Designing a nanobody against a YhcH/YjgK/YiaL family protein

The target, a YhcH/YjgK/YiaL family protein from Enterobacterales: LHTQPPDALRPEVHRQNVDVQFLVSGTELIGVAADSGDNVVHQELLAQRDILFYQDVADESWLTMQPGNFAVFFPQDVHRTACINQRPSEIRKVVVKIPLASFSA

The starting nanobody, numbered sequentially along its chain: QVQLQESGGGLVQPGGSLTLSCAASGYITSYGLFGWFRQAPGKENEGVAAITVNRGIPTYADSVKGRFTISRDNAKDTVYLRMNSLKPEDTAIYYCASLQYIEEEDEIYPYWGQGTQVTVSS

A model of the two together, with the target as the first chain:
């Protein structure tokens, strides 16, 4: 997985899962914003894949990820992952989706 | 194998406060995070708060921001959820979770507590 310029990547959100990511190698920036409800939808795949892509989002804060770091994204946390930190980088990360429904079993 | 034990739940009036604790034991890596989830009667589960082991960075659900605080005692592998300004909507079973990256397996392993009941009513 290679990092890309932010404008080549879409912000995304999940409604049925908590997204937990661990960076194994490389470095990336992740843009994070609260889901305002005002963002223009680029692609909606909630029923198929539990993902909603926005065209863009306002007021992103930037999270710098180094190896050994975790990031957590709740359903209201819009995130744009795999953004270039200073220069393009190959990254490897492990991702776990925690289904909100399975916790009740 | 990680074991998690919650405590601190109970009955409290609206506007009150509680602090939940989660004691972790067993194998705990330096690459992990702890979190709190909750399930109210008749509702889906909700992530509440999480804190990373390495950096101690908290993340909160929008519904609890400004009212709840997650913290960790690095020396004792204990995580706390301080809940202020409690509302009836906060009534739920609260679960502690730990997600550990195990390098030898190249996997994130989740561990769950048994839950502690929090009831907010007059």
């Amino acid at each position: 997985l290679h990092t890309q310029p932010p404008d080549a990547l879409r912000p995304e959100v999940h409604r049925q899962n908590v997204d937990v990511q661990f960076l194994v190698s490389g470095t990336e920036l992740i843009g994070v914003a609260a889901d305002s409800g005002d963002n223009v939808v680029h692609q909606e795949l909630l029923a198929q894949r539990d993902i909603l892509f926005y065209q863009d989002v306002a007021d992103e804060s930037w999270l710098t990820m180094q190896p050994g770091n975790f990031a957590v994204f709740f359903p209201q946390d819009v995130h744009r992952t795999a953004c270039i930190n200073q220069r393009p980088s190959e990254i490897r990360k492990v991702v776990v989706k925690i289904p909100l429904a399975s916790f009740s079993a | 194998q990680v074991q998690l034990q919650e405590s601190g739940g109970g009955l409290v009036q609206p506007g009150g406060s509680l602090t939940l604790s989660c004691a972790a034991s067993g194998y705990i890596t330096s690459y992990g995070l702890f979190g709190w989830f909750r399930q109210a009667p008749g509702k889906e589960n909700e992530g509440v708060a999480a804190i990373t082991v390495n950096r101690g960075i908290p993340t909160y659900a929008d519904s609890v921001k400004g009212r709840f605080t997650i913290s960790r005692d690095n020396a004792k592998d204990t995580v706390y959820l301080r809940m202020n300004s409690l509302k009836p909507e906060d009534t739920a079973i609260y679960y502690c979770a730990s997600l550990q990256y195990i390098e030898e397996e190249d996997e994130i392993y989740p561990y769950w507590g048994q839950g502690t009941q929090v009831t907010v009513s007059s």

All structures and changes in binding described here are computed, not measured.

Round 1 tests G32S in CDR1, which is predicted to make the nanobody bind better. Like the glycine it replaces, Ser32 only grazes the target's Phe70, so the contacts do not explain the gain. Serine may steady the loop while adding little bulk. The mutation is kept.

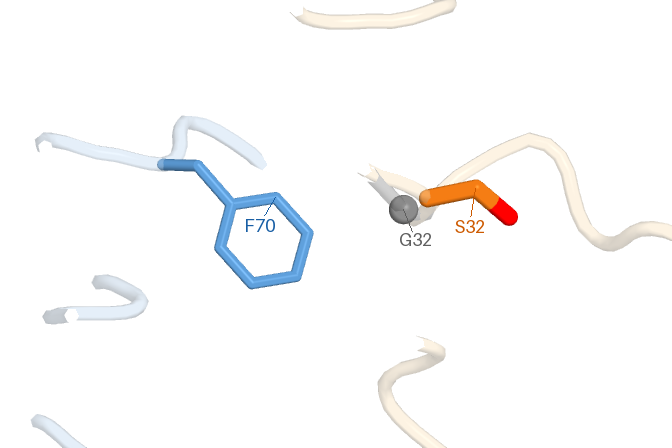
G32S beside target Phe70, with the old side chain in gray, the new one in orange and target residues in blue. These views use one predicted model apiece and draw its polar contacts as dashes; the text follows the consensus of the predictions, so the two can differ.

Round 2 tries L99K/Y101V in CDR3, and modelling suggests that it severely hinders recognition of the target. Leu99 ordinarily rests on target Val20 and Ile98, and Tyr101 on target Phe22 and Val24. The variant has no reliable bound structure. A charge against this hydrophobic β-strand surface, the loss of an aromatic ring, or both could be responsible.

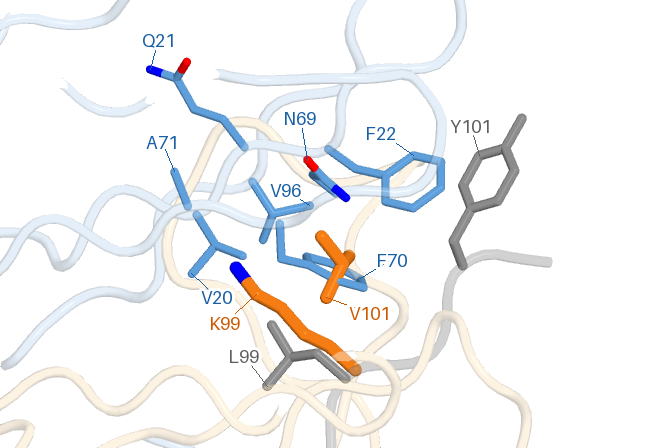
L99K/Y101V laid onto the earlier design's pose, near target Val20, Phe22 and Phe70.

In round 3, L99I has lower predicted affinity than the best design so far. Isoleucine keeps the contacts with target Val20 and Ile98 and even adds Phe70. An extra contact is therefore no guarantee of improvement, and branching close to the backbone may suit this position less well.

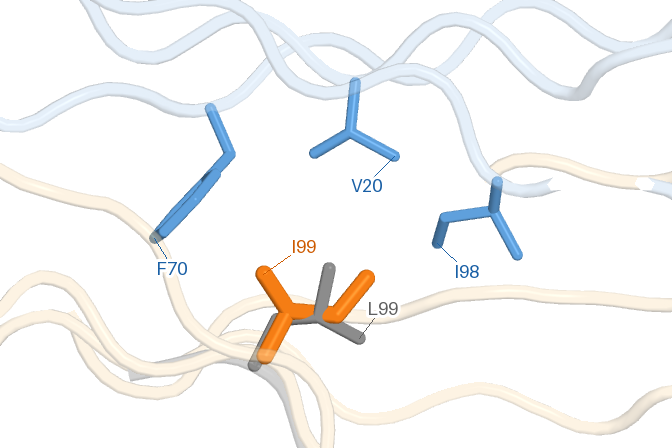
L99I with target Val20, Phe70 and Ile98.

Round 4 introduces Y31L in CDR1, which is expected to weaken binding. Tyr31 lies against target Phe22 and Gly68, whereas leucine reaches only Phe22. Glycine leaves the backbone exposed, and a broad, flat ring probably covers it better.

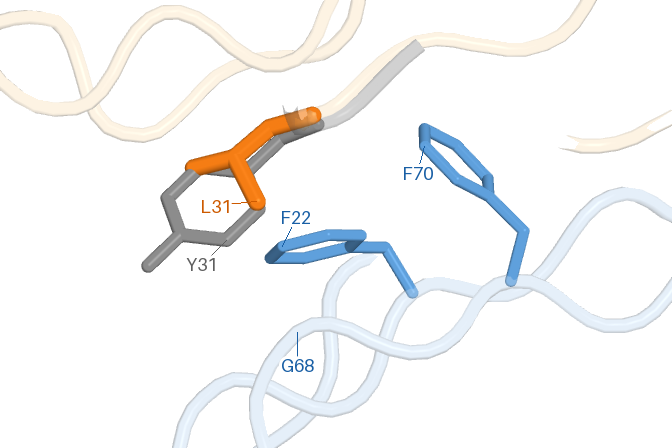
Y31L with target Phe22, Gly68 and Phe70.

In round 5, T52V/D106V is predicted to impair recognition sharply. Thr52 in CDR2 brushes target Phe70, while Asp106 in CDR3 forms a salt bridge with target Arg92. The variant cannot be placed with confidence. Valine cannot pair with arginine, a plausible cost, although the two mutations are not separated.

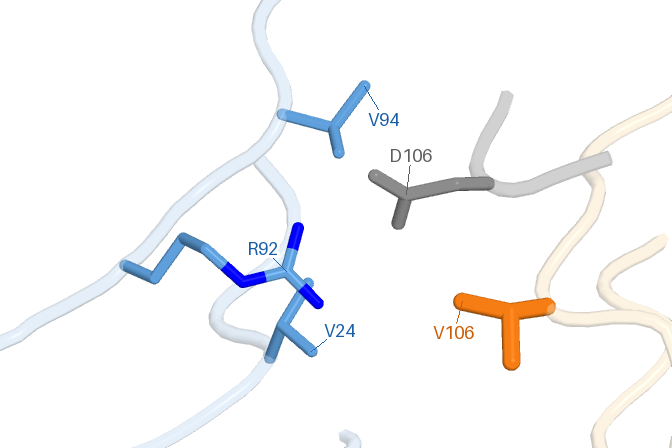
D106V laid onto the earlier design's pose, near target Val24, Arg92 and Val94.

Round 6 combines S32V/L33F/T59L, and computed affinity is much lower, with no dependable pose. Before the change, Ser32 skims target Phe70, Leu33 sits on Phe70 and Val72, and Thr59 in CDR2 meets Phe74. All three side chains grow, so crowding is a reasonable guess.

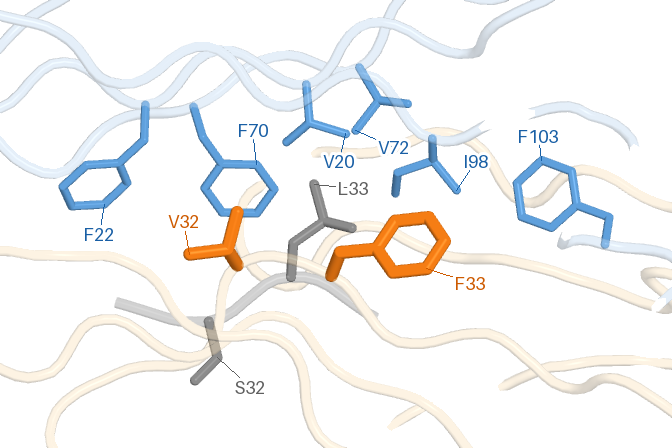
S32V and L33F near target Val20, Phe22, Phe70 and Val72.

Round 7 tests R55K/L99S/D106T, which is predicted to make binding far worse and leaves the complex uncertain. Arg55 in CDR2 has only a glancing contact with target Asn69. The larger costs may be giving up Leu99's packing on target Val20 and Ile98 and Asp106's pairing with Arg92.

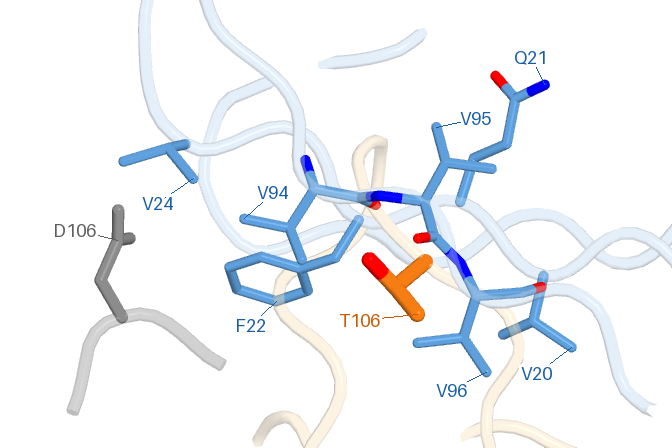
D106T laid onto the earlier design's pose, near target Phe22, Val24 and Val94.

In round 8, modelling suggests that Y101P alone greatly hinders recognition, and no convincing pose emerges. Proline removes the ring that covers target Phe22 and Val24. It also constrains the backbone, so it may distort CDR3 as well.

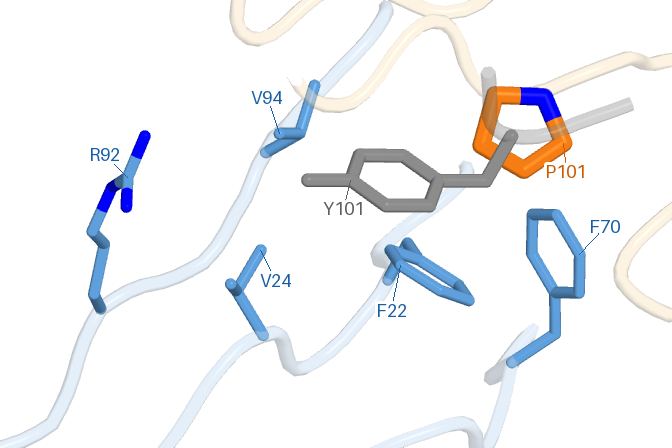
Y101P near target Phe22, Val24 and Phe70.

Round 9 tries D106M/E107S, for which predicted affinity is lower. Met106 packs against target Val24 and Arg92 in place of the salt bridge, and position 107 has no lasting contact before or after. Binder Arg55 gains a hydrogen bond to target Asn69. These additions apparently fail to repay the lost charges.

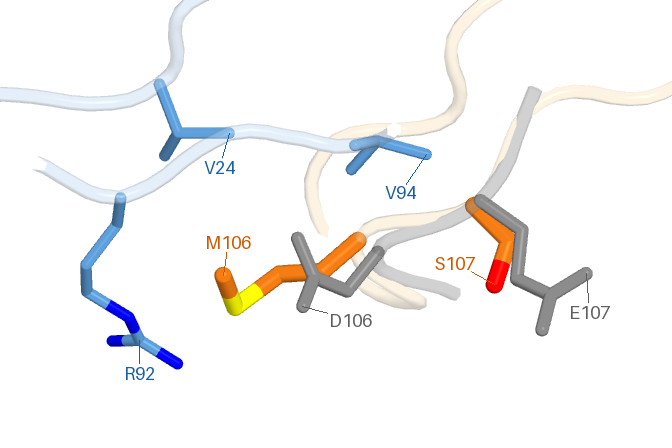
D106M/E107S with target Val24, Arg92 and Val94.

In round 10, S32L is expected to make the nanobody bind much worse. Serine makes only light contact with target Phe70, yet leucine leaves no trustworthy pose. Together with rounds 1 and 6, this suggests room for only a small side chain.

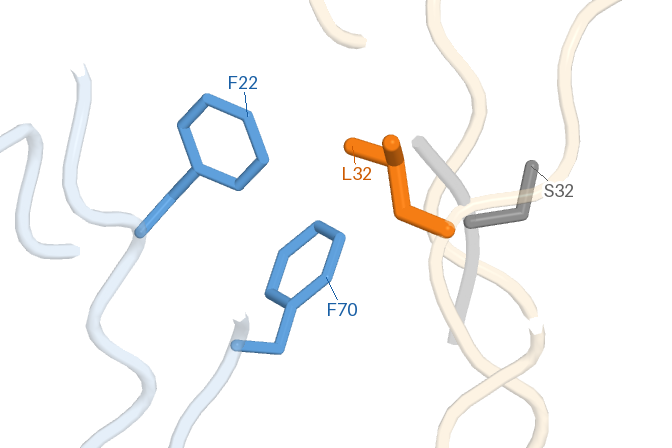
S32L laid onto the earlier design's pose, near target Phe22 and Phe70.

Round 11 introduces S30R/Y31N/R55D, which is predicted to disrupt recognition badly, again without a credible pose. Ser30 has no regular partner and Arg55 scarcely reaches target Asn69, but Tyr31 covers target Phe22 and Gly68. Losing that ring is one likely cost, as in round 4, though the charge changes may also matter.

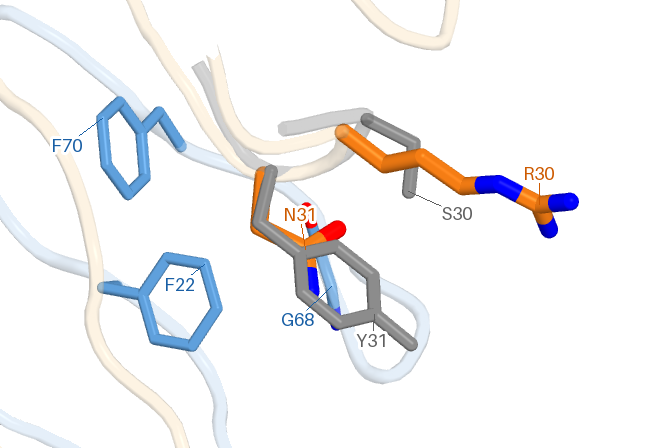
S30R and Y31N near target Phe22, Gly68 and Phe70.

In round 12, L33I/D106P has far lower computed affinity. Ile33 holds on to target Phe70 but loses Val72, and Pro106 trades the salt bridge for faint contacts with target Arg92 and Val94. Two parts of the interface thin out together, so neither can take all the blame.

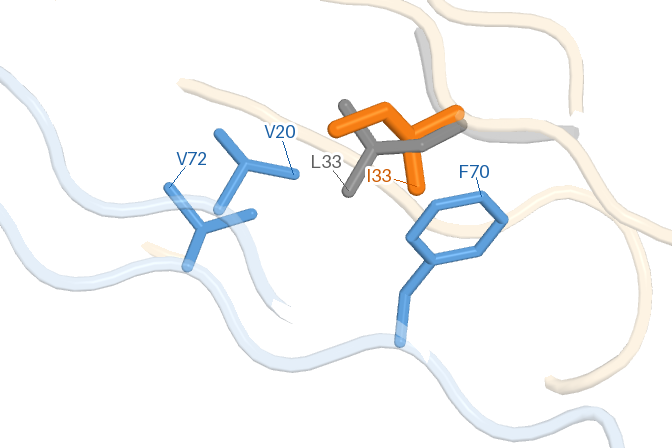
L33I with target Val20, Phe70 and Val72.

Round 13 tests D106E/I108L in CDR3, which is predicted to strengthen binding. Glu106 preserves the salt bridge with target Arg92, while Leu108 keeps target Val94 and Val96 and adds Phe70. Elsewhere, binder Leu33 gains target Val20, binder Phe37 gains Leu100 and binder Thr59 gains Val72, although binder Leu99 loses Ile98. Reshaping the side chains while keeping their chemistry seems to seat the nanobody better. Both mutations are carried forward.

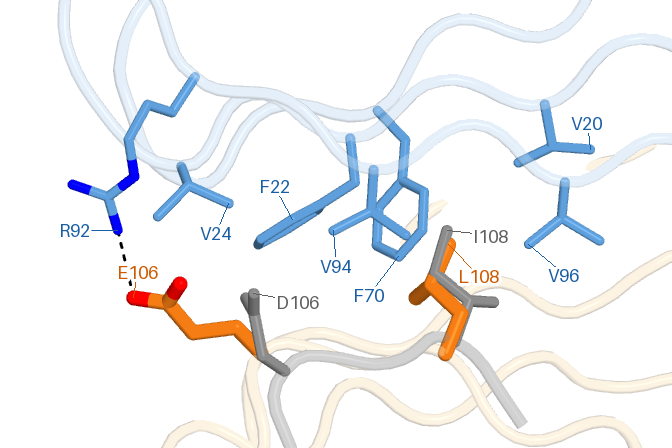
D106E/I108L with target Phe70, Arg92, Val94 and Val96.

In round 14, modelling suggests that Y31Q/L33I/E106L strongly hinders recognition. Gln31 retains target Phe22 but loses Gly68, and Ile33 retains Phe70 but loses Val20 and Val72. Leu106 forms no salt bridge and merely skirts target Val24, Arg92 and Val94. Each loss echoes an earlier round.

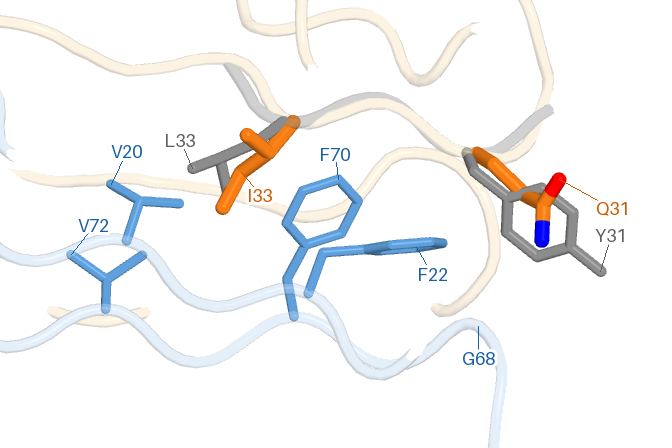
Y31Q and L33I with target Val20, Phe22, Gly68, Phe70 and Val72.

Round 15 tries T52R/Y101L, and predicted affinity falls steeply, with no reliable pose. Thr52 now packs against target Phe70, where a long, charged arginine may not fit. Leucine at 101 meanwhile removes the aromatic ring from target Phe22 and Val24.

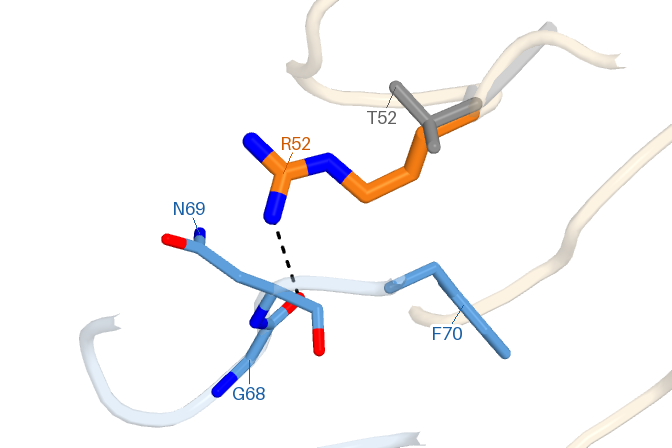
T52R near target Gly68, Asn69 and Phe70.

Round 16 combines F34Y/T52S/Y109K, which is expected to make the nanobody bind better. Ser52 lies against target Phe70 just as threonine does. Positions 34 in CDR1 and 109 in CDR3 make no consistent target contact in either design. The contacts leave the gain unexplained, and no single mutation can be credited. All three are kept.

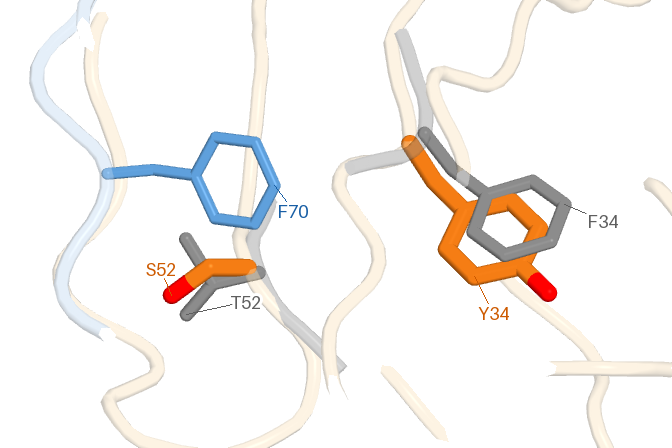
F34Y and T52S with target Phe70.

In round 17, I57V/Y101F is predicted to leave recognition about the same. Position 57 in CDR2 has no stable contact with either side chain, and Phe101 covers target Phe22 and Val24 as tyrosine does. The best design so far stays unchanged.

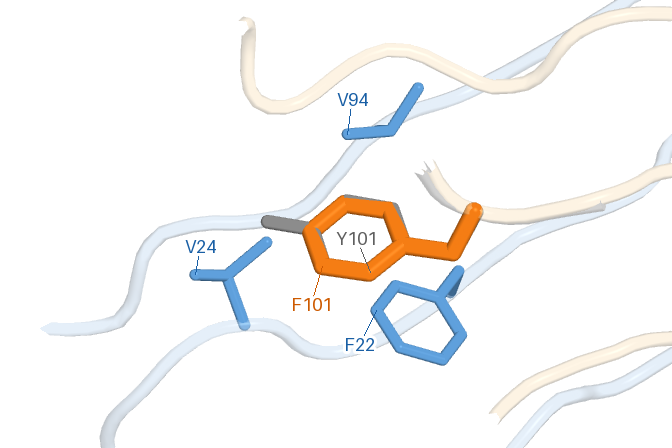
Y101F with target Phe22, Val24 and Val94.

Round 18 introduces A50V/L99R/L108E, and computed affinity is much lower, with no dependable pose. Ala50 in CDR2 normally meets target Val72, Leu99 meets Val20, and Leu108 nestles among Phe22, Phe70, Val94 and Val96. Burying two charges on this hydrophobic surface is probably costly, and the larger Val50 may add strain.

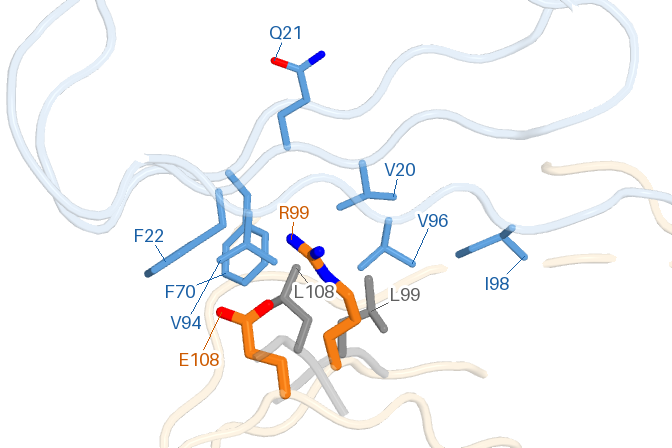
L99R and L108E laid onto the earlier design's pose, near target Val20, Phe22, Phe70, Val94 and Val96.

Round 19 tests Y101F alone, which makes little difference to predicted binding and is not adopted. The contacts with target Phe22 and Val24 persist, suggesting that the ring matters and the hydroxyl is dispensable.

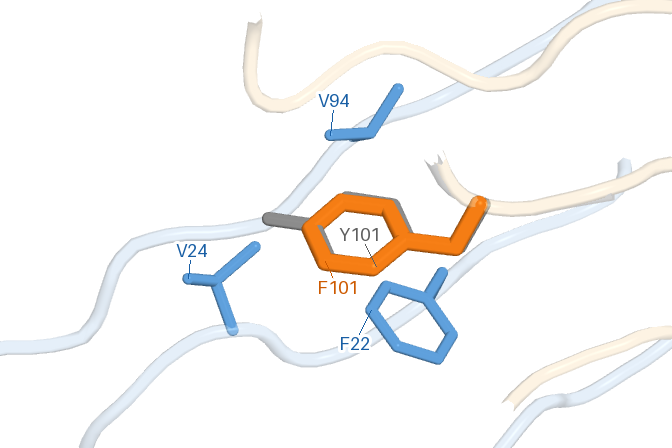
Y101F on its own, with target Phe22, Val24 and Val94.

The best design overall comes from round 16 and carries G32S/F34Y/T52S/D106E/I108L/Y109K. It is predicted to bind far better than the starting nanobody, although confidence in its modelled interface is only moderate.

Its sequence: QVQLQESGGGLVQPGGSLTLSCAASGYITSYSLYGWFRQAPGKENEGVAAISVNRGIPTYADSVKGRFTISRDNAKDTVYLRMNSLKPEDTAIYYCASLQYIEEEEELKPYWGQGTQVTVSS

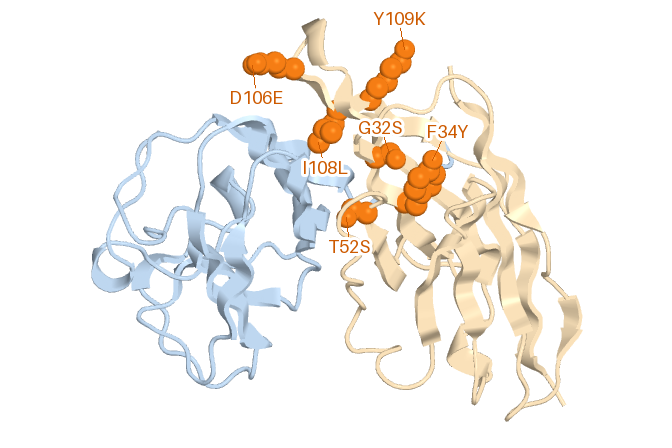
The final complex, with the target in pale blue, the binder in pale orange and side chains that differ from the start as orange spheres.

Against this target, the predictions favor well-fitted hydrophobic side chains over the strands bearing Val20, Phe22, Val24, Phe70, Val72, Val94 and Val96. On the binder, that means leucines at 33, 99 and 108, tyrosine at 31, and tyrosine or phenylalanine at 101. Small residues suit binder positions 32 and 52 beside target Phe70, and an acidic residue at 106 pairs with target Arg92. In the modelled complex, the framework residues Phe37, Asn45 and Trp112 extend the interface over target Ile98, Leu100 and Phe103, though no round varies them.

The predictions disfavor bulk at binder position 32, isoleucine at 99, and loss of the ring at 31 or 101. On the evidence of combined mutations only, they also argue against charges at 99 or 108, isoleucine at 33, arginine at 52, and any uncharged replacement at 106.